The binder covers a mixed surface on an SMI1/KNR4 family protein from Streptomycetaceae, where strands, helices and loops bring together aromatic, polar and charged side chains.

Target sequence: MCIRDGPYLGGGTWERLFEELGTRLPAEYVALMDRYGAGCWGDWLRFHTPLRTDGGFRRLAEQNAEAYRGAIGGWRAEDPFPVWPEPGGLLAFATSNDADVLGWLTEGPDPDAWPLVVWPRHAPQGPPLPYGLVDTLLAWQRGRFETEGLPGLDRDDDPVEFALFEPWDATAYW

Starting 65-residue minibinder: MNLKKLKEQFKGQTPEEIKETANDIFDQFDPGAQEHILDFLLFAAHKAGLPKEYLQVIIDAKEAR

Structure prediction before any mutation:
């Protein structure tokens, strides 16, 4: 018999990830991932597998940094954020179906104080979000918050198939 | 992009059609964003129940760019 409601985090440990990154991550993110694991919120926002043994979290964060630098080279770049691993740089941990990015500005030594930001793919960069991660997800899921890159949830498809969270599973190794 | 619609589309496609769909979608994004879009396409294909061979078609399409 297979139980399918456990979180998928990958094969590593938080301590090893923190050593690899050179920093801890916000405690609310760690707690959220320990409870739900990698997967897709609202059929829109995918939280990446954090504890991959192949360094995938770091690699994706570096790819997000490259994408951000490329995008701000044009008309979008009035006052760009730094990008990880630059000091205070944007560190991504989730992406949307349109390549919007959710991440933190890694400002200072206390990860719990890092601002949460959305980098929207099809709109100018906005200011840091007014809430932390869990409050943002709750408000968004309840239809009380939206912003560019994190639009109101579309429930005009069949409601029976709408999922608040769809977990990733261990057969998906990328 | 709508996850449900993409899953349904993938379920009905051959490997060549999946390659074409993936490339049409990649073409909508600059190269920097395409790695994030690859992640989305693989998630959708996996949740559509496609075998690893079909997921590899998507990966190969991205790598050829």
């Amino acid at each position: 018999m297979c139980i399918r409601d456990g979180p998928y985090l990958g094969g590593g440990t938080w301590e090893r990830l923190f050593e690899e990154l050179g920093t801890r991550l916000p405690a609310e993110y760690v707690a959220l991932m320990d409870r739900y694991g990698a997967g897709c919120w609202g059929d829109w926002l995918r939280f990446h597998t954090p504890l991959r043994t192949d360094g995938g979290f770091r690699r994706l964060a570096e790819q997000n940094a490259e994408a951000y630098r490329g995008a701000i080279g044009g008309w979008r770049a009035e006052d760009p954020f730094p990008v990880w691993p630059e000091p205070g740089g944007l560190l991504a941990f989730a992406t949307s179906n349109d390549a919007d990015v959710l991440g933190w500005l890694t400002e200072g030594p206390d990860p719990d104080a890092w601002p949460l930001v959305v980098w929207p793919r099809h709109a100018p960069q906005g200011p840091p979000l007014p809430y932390g991660l869990v409050d943002t997800l709750l408000a968004w899921q309840r239809g009380r918050f939206e912003t560019e890159g994190l639009p109101g949830l579309d429930r005009d498809d069949d409601p029976v198939e709408f999922a608040l969270f769809e977990p990733w599973d261990a057969t998906a190794y990328w | 992009m709508n996850l449900k619609k993409l899953k349904e589309q993938f379920k009905g496609q051959t490997p060549e059609e999946i390659k074409e769909t993936a490339n049409d979608i990649f073409d909508q994004f600059d190269p920097g964003a395409q790695e994030h879009i690859l992640d989305f396409l693989l998630f959708a294909a996996h949740k559509a129940g496609l075998p690893k061979e079909y997921l590899q078609v998507i990966i190969d399409a991205k790598e050829a760019r």

All structures and effects on binding here are computed, not measured. Replacements are made in the binder, and each candidate is compared with the parent sequence, the best design so far.

## Positions 9, 39 and 43

What follows from p.Gln9Glu, p.Asp39Asn and p.Phe43Arg? Gln9 has no steady contact, Asp39 forms a salt bridge with target Arg46, and Phe43 lies against target Cys40, Arg46, Glu166 and Trp168. Predicted affinity falls sharply. Arg43 pairs with target Glu166 and Asn39 meets target Trp174, but the Arg46 bridge and binder Lys47's contacts disappear, perhaps outweighing those gains.

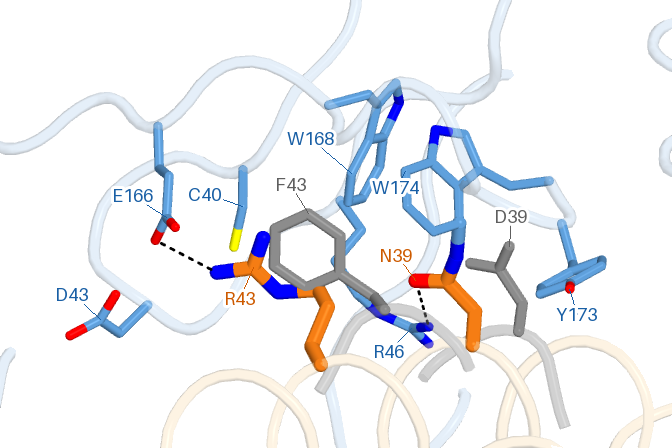
Binder p.Phe43Arg and p.Asp39Asn near target Arg46, Glu166 and Trp174, with old side chains gray, new ones orange and target residues blue. Only one of the repeated predictions is pictured each time, with dashes for its possible hydrogen bonds; only those that persist from model to model count as bonds in the text.

## Positions 3 and 39

How do p.Leu3Val and p.Asp39Asn fare? Leu3 rests on target Asp43, while Asp39 pairs with target Arg46. Computed binding goes far down. Val3 keeps its contact, but neutral Asn39 only grazes the target, suggesting that the salt bridge matters in this parent sequence.

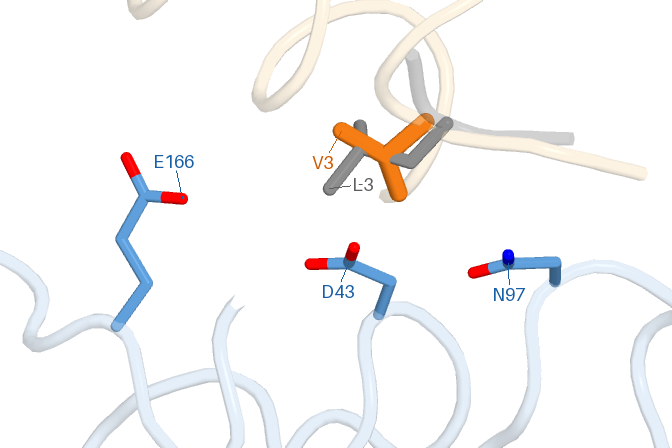
Binder p.Leu3Val near target Asp43 and Asn97.

## Positions 42 and 47

What about p.Leu42Ile with p.Lys47Ala? Leu42 touches target Trp174; Lys47 touches target Glu166 and hydrogen-bonds to the target's Pro167 backbone. Predicted affinity falls steeply, and no reliable pose emerges. Alanine cannot supply that hydrogen bond, though isoleucine's different branching may also contribute.

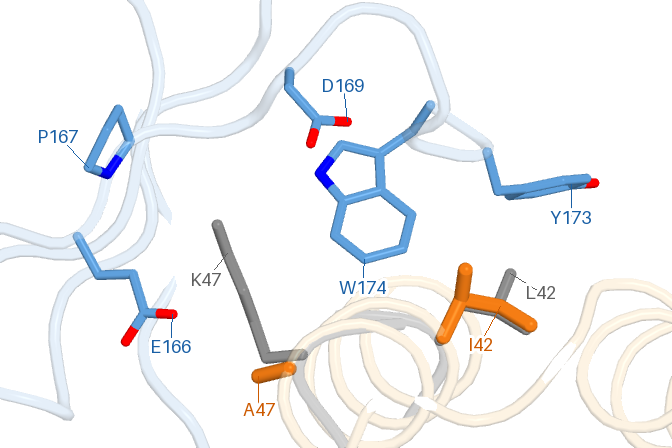
Binder p.Lys47Ala and p.Leu42Ile near target Glu166, Pro167 and Trp174.

## Positions 33 and 43

What do the larger side chains of p.Ala33Val and p.Phe43Trp do? Ala33 sits against target Arg121, and Phe43 among target Cys40, Arg46, Glu166 and Trp168. Computed binding goes down heavily. The binder's placement becomes uncertain, so crowding at either site is only a guess.

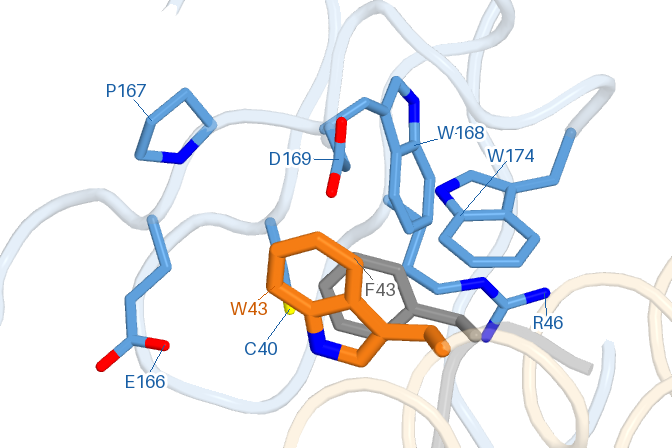
Binder p.Phe43Trp near target Arg46, Glu166 and Trp168.

## Positions 4 and 42

How does the interface respond to p.Lys4Ile and p.Leu42Phe? Lys4 brushes target Asp158, and Leu42 leans on target Trp174. The fall in predicted affinity is large. Without a dependable pose, contacts cannot tell us whether the lost charge or the added ring is responsible.

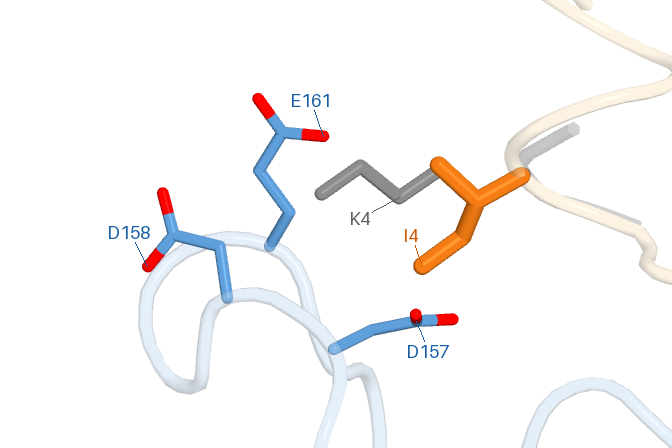
Binder p.Lys4Ile, laid onto the parent sequence's pose, near target Asp157, Asp158 and Glu161.

## Positions 33 and 40

What happens with p.Ala33Asp and p.Phe40Tyr? Ala33 contacts target Arg121, while Phe40 lies against target Arg46 and Asn97. Computed binding goes sharply down, leaving no trustworthy pose. Both replacements put polar groups into packed positions, where shedding water may be costly.

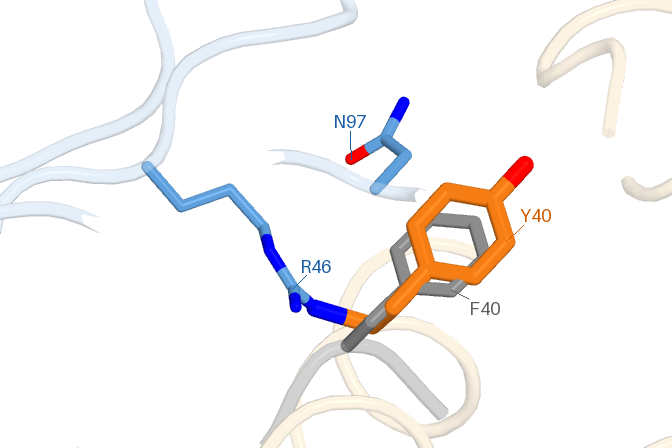
Binder p.Phe40Tyr beside target Arg46 and Asn97.

## Positions 35 and 43

Where does combining p.Glu35Pro with p.Phe43Arg lead? Glu35 skims target Gln63; Phe43 touches target Cys40, Arg46, Glu166 and Trp168. Predicted affinity rises, and this candidate becomes the parent sequence. Arg43 forms a salt bridge with target Glu166 and rests on target Trp168, this time with binder Asp39 still paired to target Arg46. Pro35 makes no steady contact, but could help by shaping the third helix near its start.

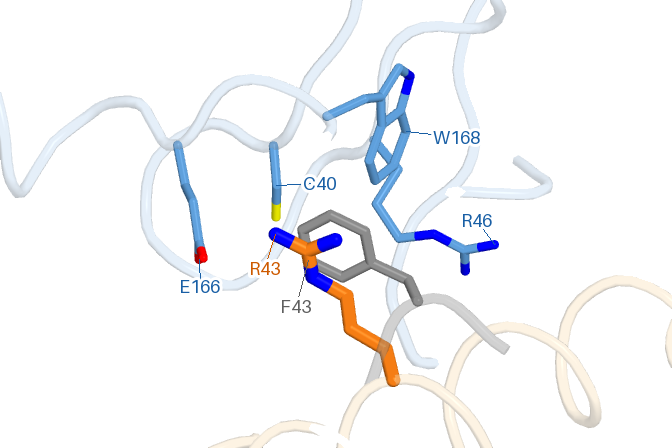
Binder p.Phe43Arg near target Cys40, Arg46, Glu166 and Trp168.

## Positions 29 and 40

What comes of p.Phe29Ser and p.Phe40Glu? Phe29 now lies against target Asp98 and His122, and Phe40 against target Asn97. Computed binding goes far down, with no convincing placement of the binder. Removing both rings probably sacrifices too much nonpolar surface.

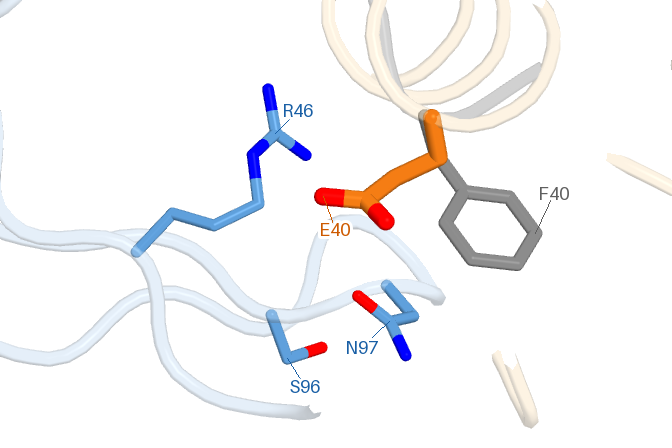
Binder p.Phe40Glu, laid onto the parent sequence's pose, near target Arg46, Ser96 and Asn97.

## Positions 4 and 29

And p.Lys4Ala with p.Phe29Met? Lys4 grazes target Asp157, while Phe29 covers target Asp98 and His122. Predicted affinity falls a long way. Ala4 meets target Asp157 and Asp158, and nearby binder residues gain polar contacts, but Met29 retains only His122. A flexible chain may substitute poorly for the ring.

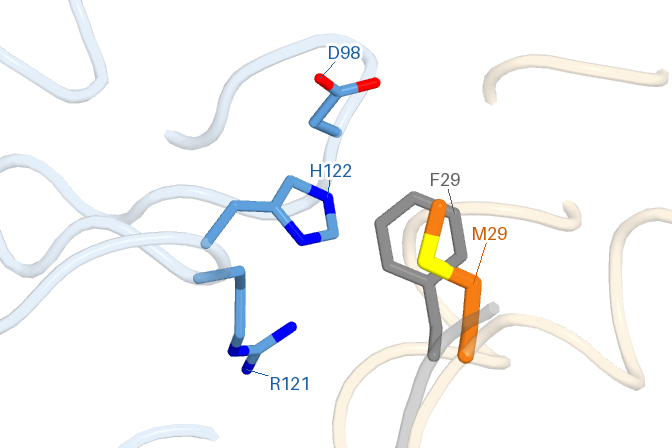
Binder p.Phe29Met near target Asp98, Arg121 and His122.

## Positions 4 and 39

What is the effect of p.Lys4Arg and p.Asp39Trp? Lys4 brushes target Asp157; Asp39 pairs with target Arg46 and touches target Trp174. Computed binding is essentially unchanged, so the parent sequence stays. Arg4 remains marginal, while Trp39 lies against target Arg46, Trp168, Tyr173 and Trp174. Aromatic packing may offset the lost salt bridge.

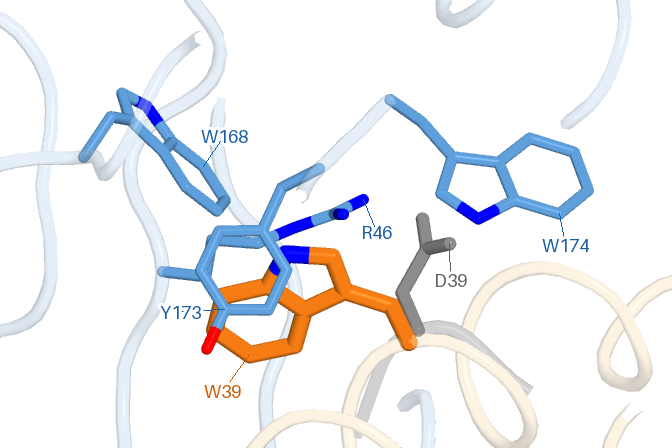
Binder p.Asp39Trp among target Arg46, Trp168, Tyr173 and Trp174.

## Positions 36, 43 and 57

How do p.His36Phe, p.Arg43Tyr and p.Val57Ala play out? His36 hydrogen-bonds to target Asn64, makes a backbone hydrogen bond with target Arg46, and touches target Thr95 and Ala99. Arg43 engages target Glu166 and Trp168; Val57 has no steady partner. Computed binding goes up, and all three replacements are carried forward. Phe36 nestles against target Gln63, Asn64, Thr95 and Ala99, and Tyr43 against target Cys40, Arg46, Trp168 and Trp174, while Ala57 stays uninvolved. Broader packing plausibly repays the lost polar bonds, though no replacement can be credited alone.

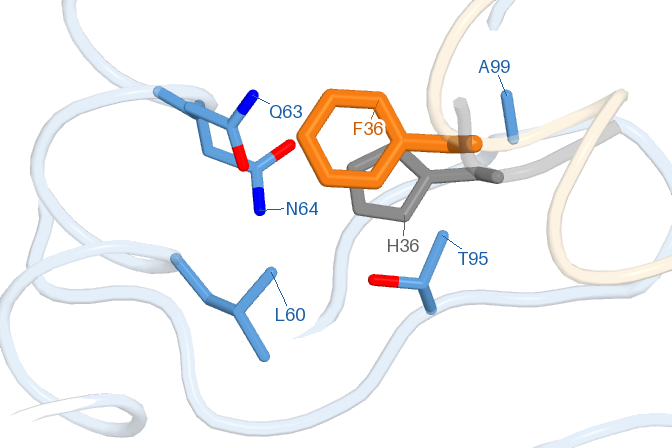
Binder p.His36Phe near target Leu60, Gln63, Asn64, Thr95 and Ala99.

## Positions 36, 40 and 43

What results from p.Phe36Asn, p.Phe40Asp and p.Tyr43Gln? Phe36 occupies the target's Asn64 and Thr95 patch, Phe40 touches target Arg46 and Asn97, and Tyr43 reaches target Trp168 and Trp174. Predicted affinity falls drastically, and the pose is unresolved. These rings line one face of the third helix, so polar substitutes probably strip away its main packing surface.

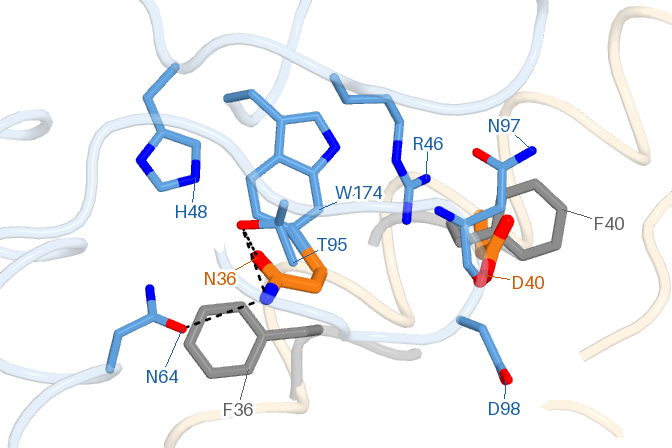
Binder p.Phe36Asn and p.Phe40Asp near target Arg46, Asn64, Thr95 and Asn97.

## Positions 29 and 43

What do we get from p.Phe29Tyr and p.Tyr43Asn? Phe29 contacts target Asp98, Arg121 and His122; Tyr43 contacts target Cys40, Arg46, Trp168 and Trp174. Down goes computed binding, by a wide margin. Tyr29 gains a hydrogen bond to target Asp98, but Asn43 holds no steady contact. Asparagine's short reach is the likelier cause.

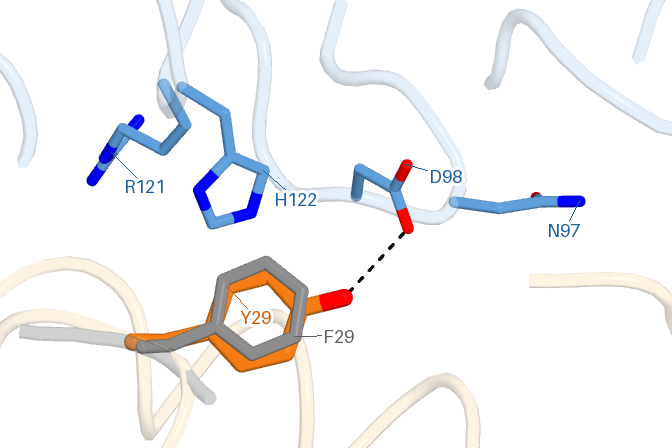
Binder p.Phe29Tyr near target Asp98, Arg121 and His122.

## Positions 29 and 37

How about p.Phe29Lys and p.Ile37Leu? Phe29 rests on target Asp98, Arg121 and His122, and Ile37 on target Asp98 and Ala99. Predicted affinity falls steeply. Leu37 keeps both partners, whereas Lys29 finds no lasting one despite the nearby aspartate, which points toward the missing ring.

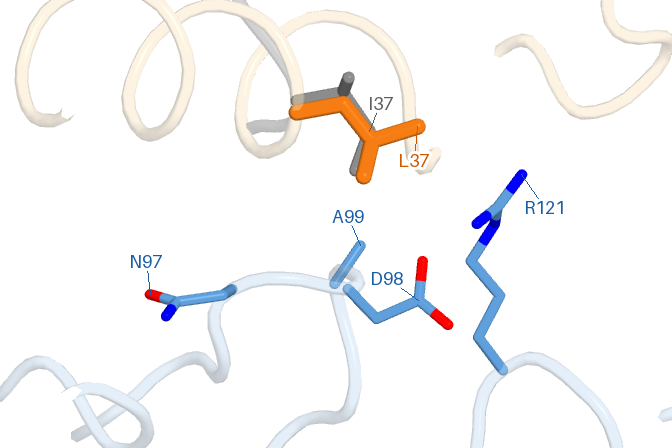
Binder p.Ile37Leu near target Asp98 and Ala99.

## Positions 1 and 3

What do p.Met1Glu and p.Leu3Phe do at the amino terminus? Met1 touches target Asn97 and makes backbone hydrogen bonds with it and target Asp98; Leu3 rests on target Asp43. Computed binding goes down substantially. Glu1 has no steady contact and Phe3 merely skims target Asn97. Repulsion from the acidic loop or the ring's bulk may dislodge the terminus.

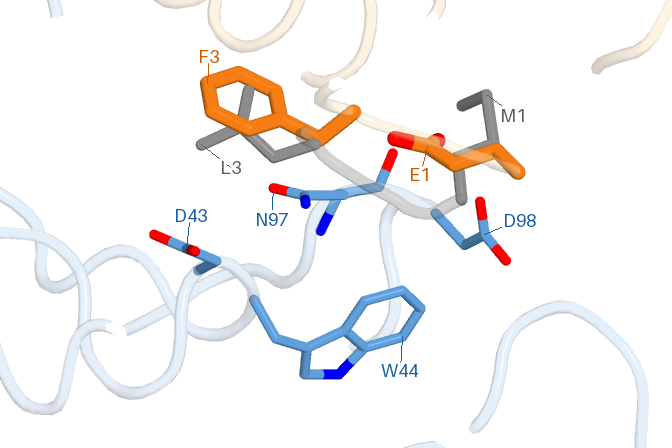
Binder p.Met1Glu and p.Leu3Phe near target Asp43, Asn97 and Asp98.

## Positions 39 and 43

How do p.Asp39Asn and p.Tyr43Arg behave in this parent sequence? Asp39 now lacks a steady contact, and Tyr43 touches target Cys40, Arg46, Trp168 and Trp174. Predicted affinity rises, and both replacements are kept. Asn39 meets target Tyr173 and Trp174. Arg43 pairs with target Glu166 and lies on both tryptophans, despite the like charge of target Arg46 nearby. The first candidate also had Asn39 and Arg43, so context seems decisive: here there is no Asp39 salt bridge to lose.

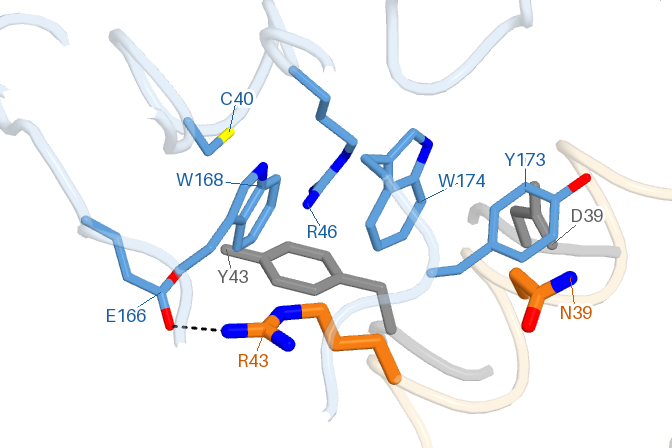
Binder p.Tyr43Arg and p.Asp39Asn near target Arg46, Glu166, Trp168, Tyr173 and Trp174.

## Positions 30 and 39

What do the rings of p.Asp30Tyr and p.Asn39Phe bring? Asp30 forms a salt bridge with target Arg121, and Asn39 touches target Tyr173 and Trp174. Computed binding goes far down, without a credible pose. Since position 39 earlier accommodated tryptophan, the lost salt bridge is the stronger suspect, though the background differs.

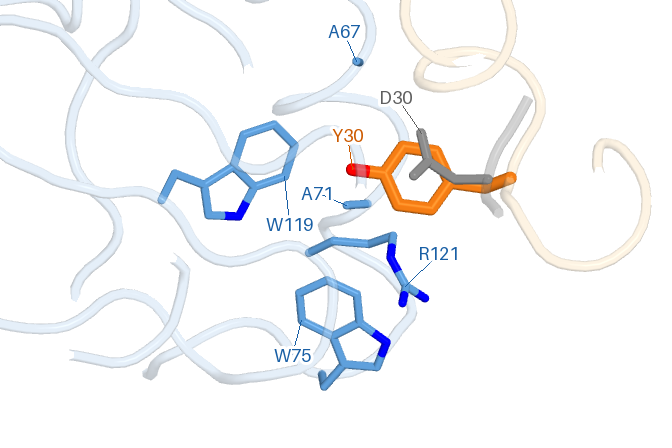
Binder p.Asp30Tyr near target Trp75, Trp119 and Arg121.

## What the target wants

The best design carries p.Glu35Pro, p.His36Phe, p.Asp39Asn, p.Phe43Arg and p.Val57Ala. Its interface is confidently modelled, and its predicted affinity is far above that of the start.

Final sequence: MNLKKLKEQFKGQTPEEIKETANDIFDQFDPGAQPFILNFLLRAAHKAGLPKEYLQAIIDAKEAR

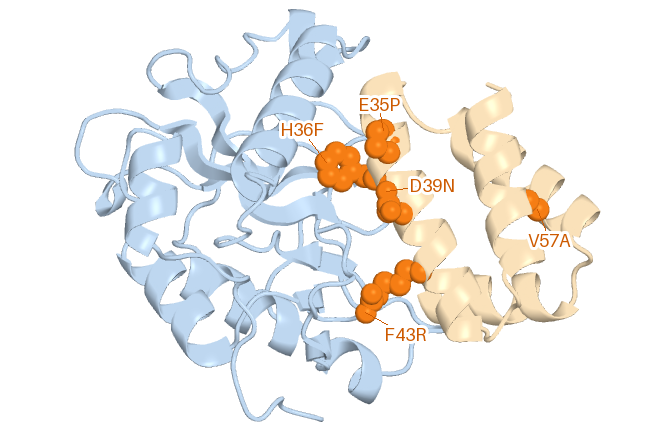
The final complex, with the target pale blue, the binder pale orange and side chains that differ from the start as orange spheres.

The predictions favor a binder with phenylalanines at 36, against target Leu60, Gln63, Asn64, Thr95 and Tyr173; at 40, against target Arg46, Asn97 and Trp174; and at 29, against target Asp98 and His122. Position 43 suits arginine, which reaches target Glu166 and the tryptophans, or a phenylalanine or tyrosine ring. At 39, aspartate appears useful while it pairs with target Arg46, and asparagine once that pairing is gone.

Around this core, the predictions favor keeping binder Met1 at target Asn97 and Asp98, and the salt bridges from binder Lys5, Asp30 and Lys47 to target Asp156, Arg121 and Glu166, respectively. They argue against trading the rings for short polar or acidic side chains, enlarging binder Ala33, or acidifying the amino terminus. Because every candidate combines replacements, these preferences remain inferences.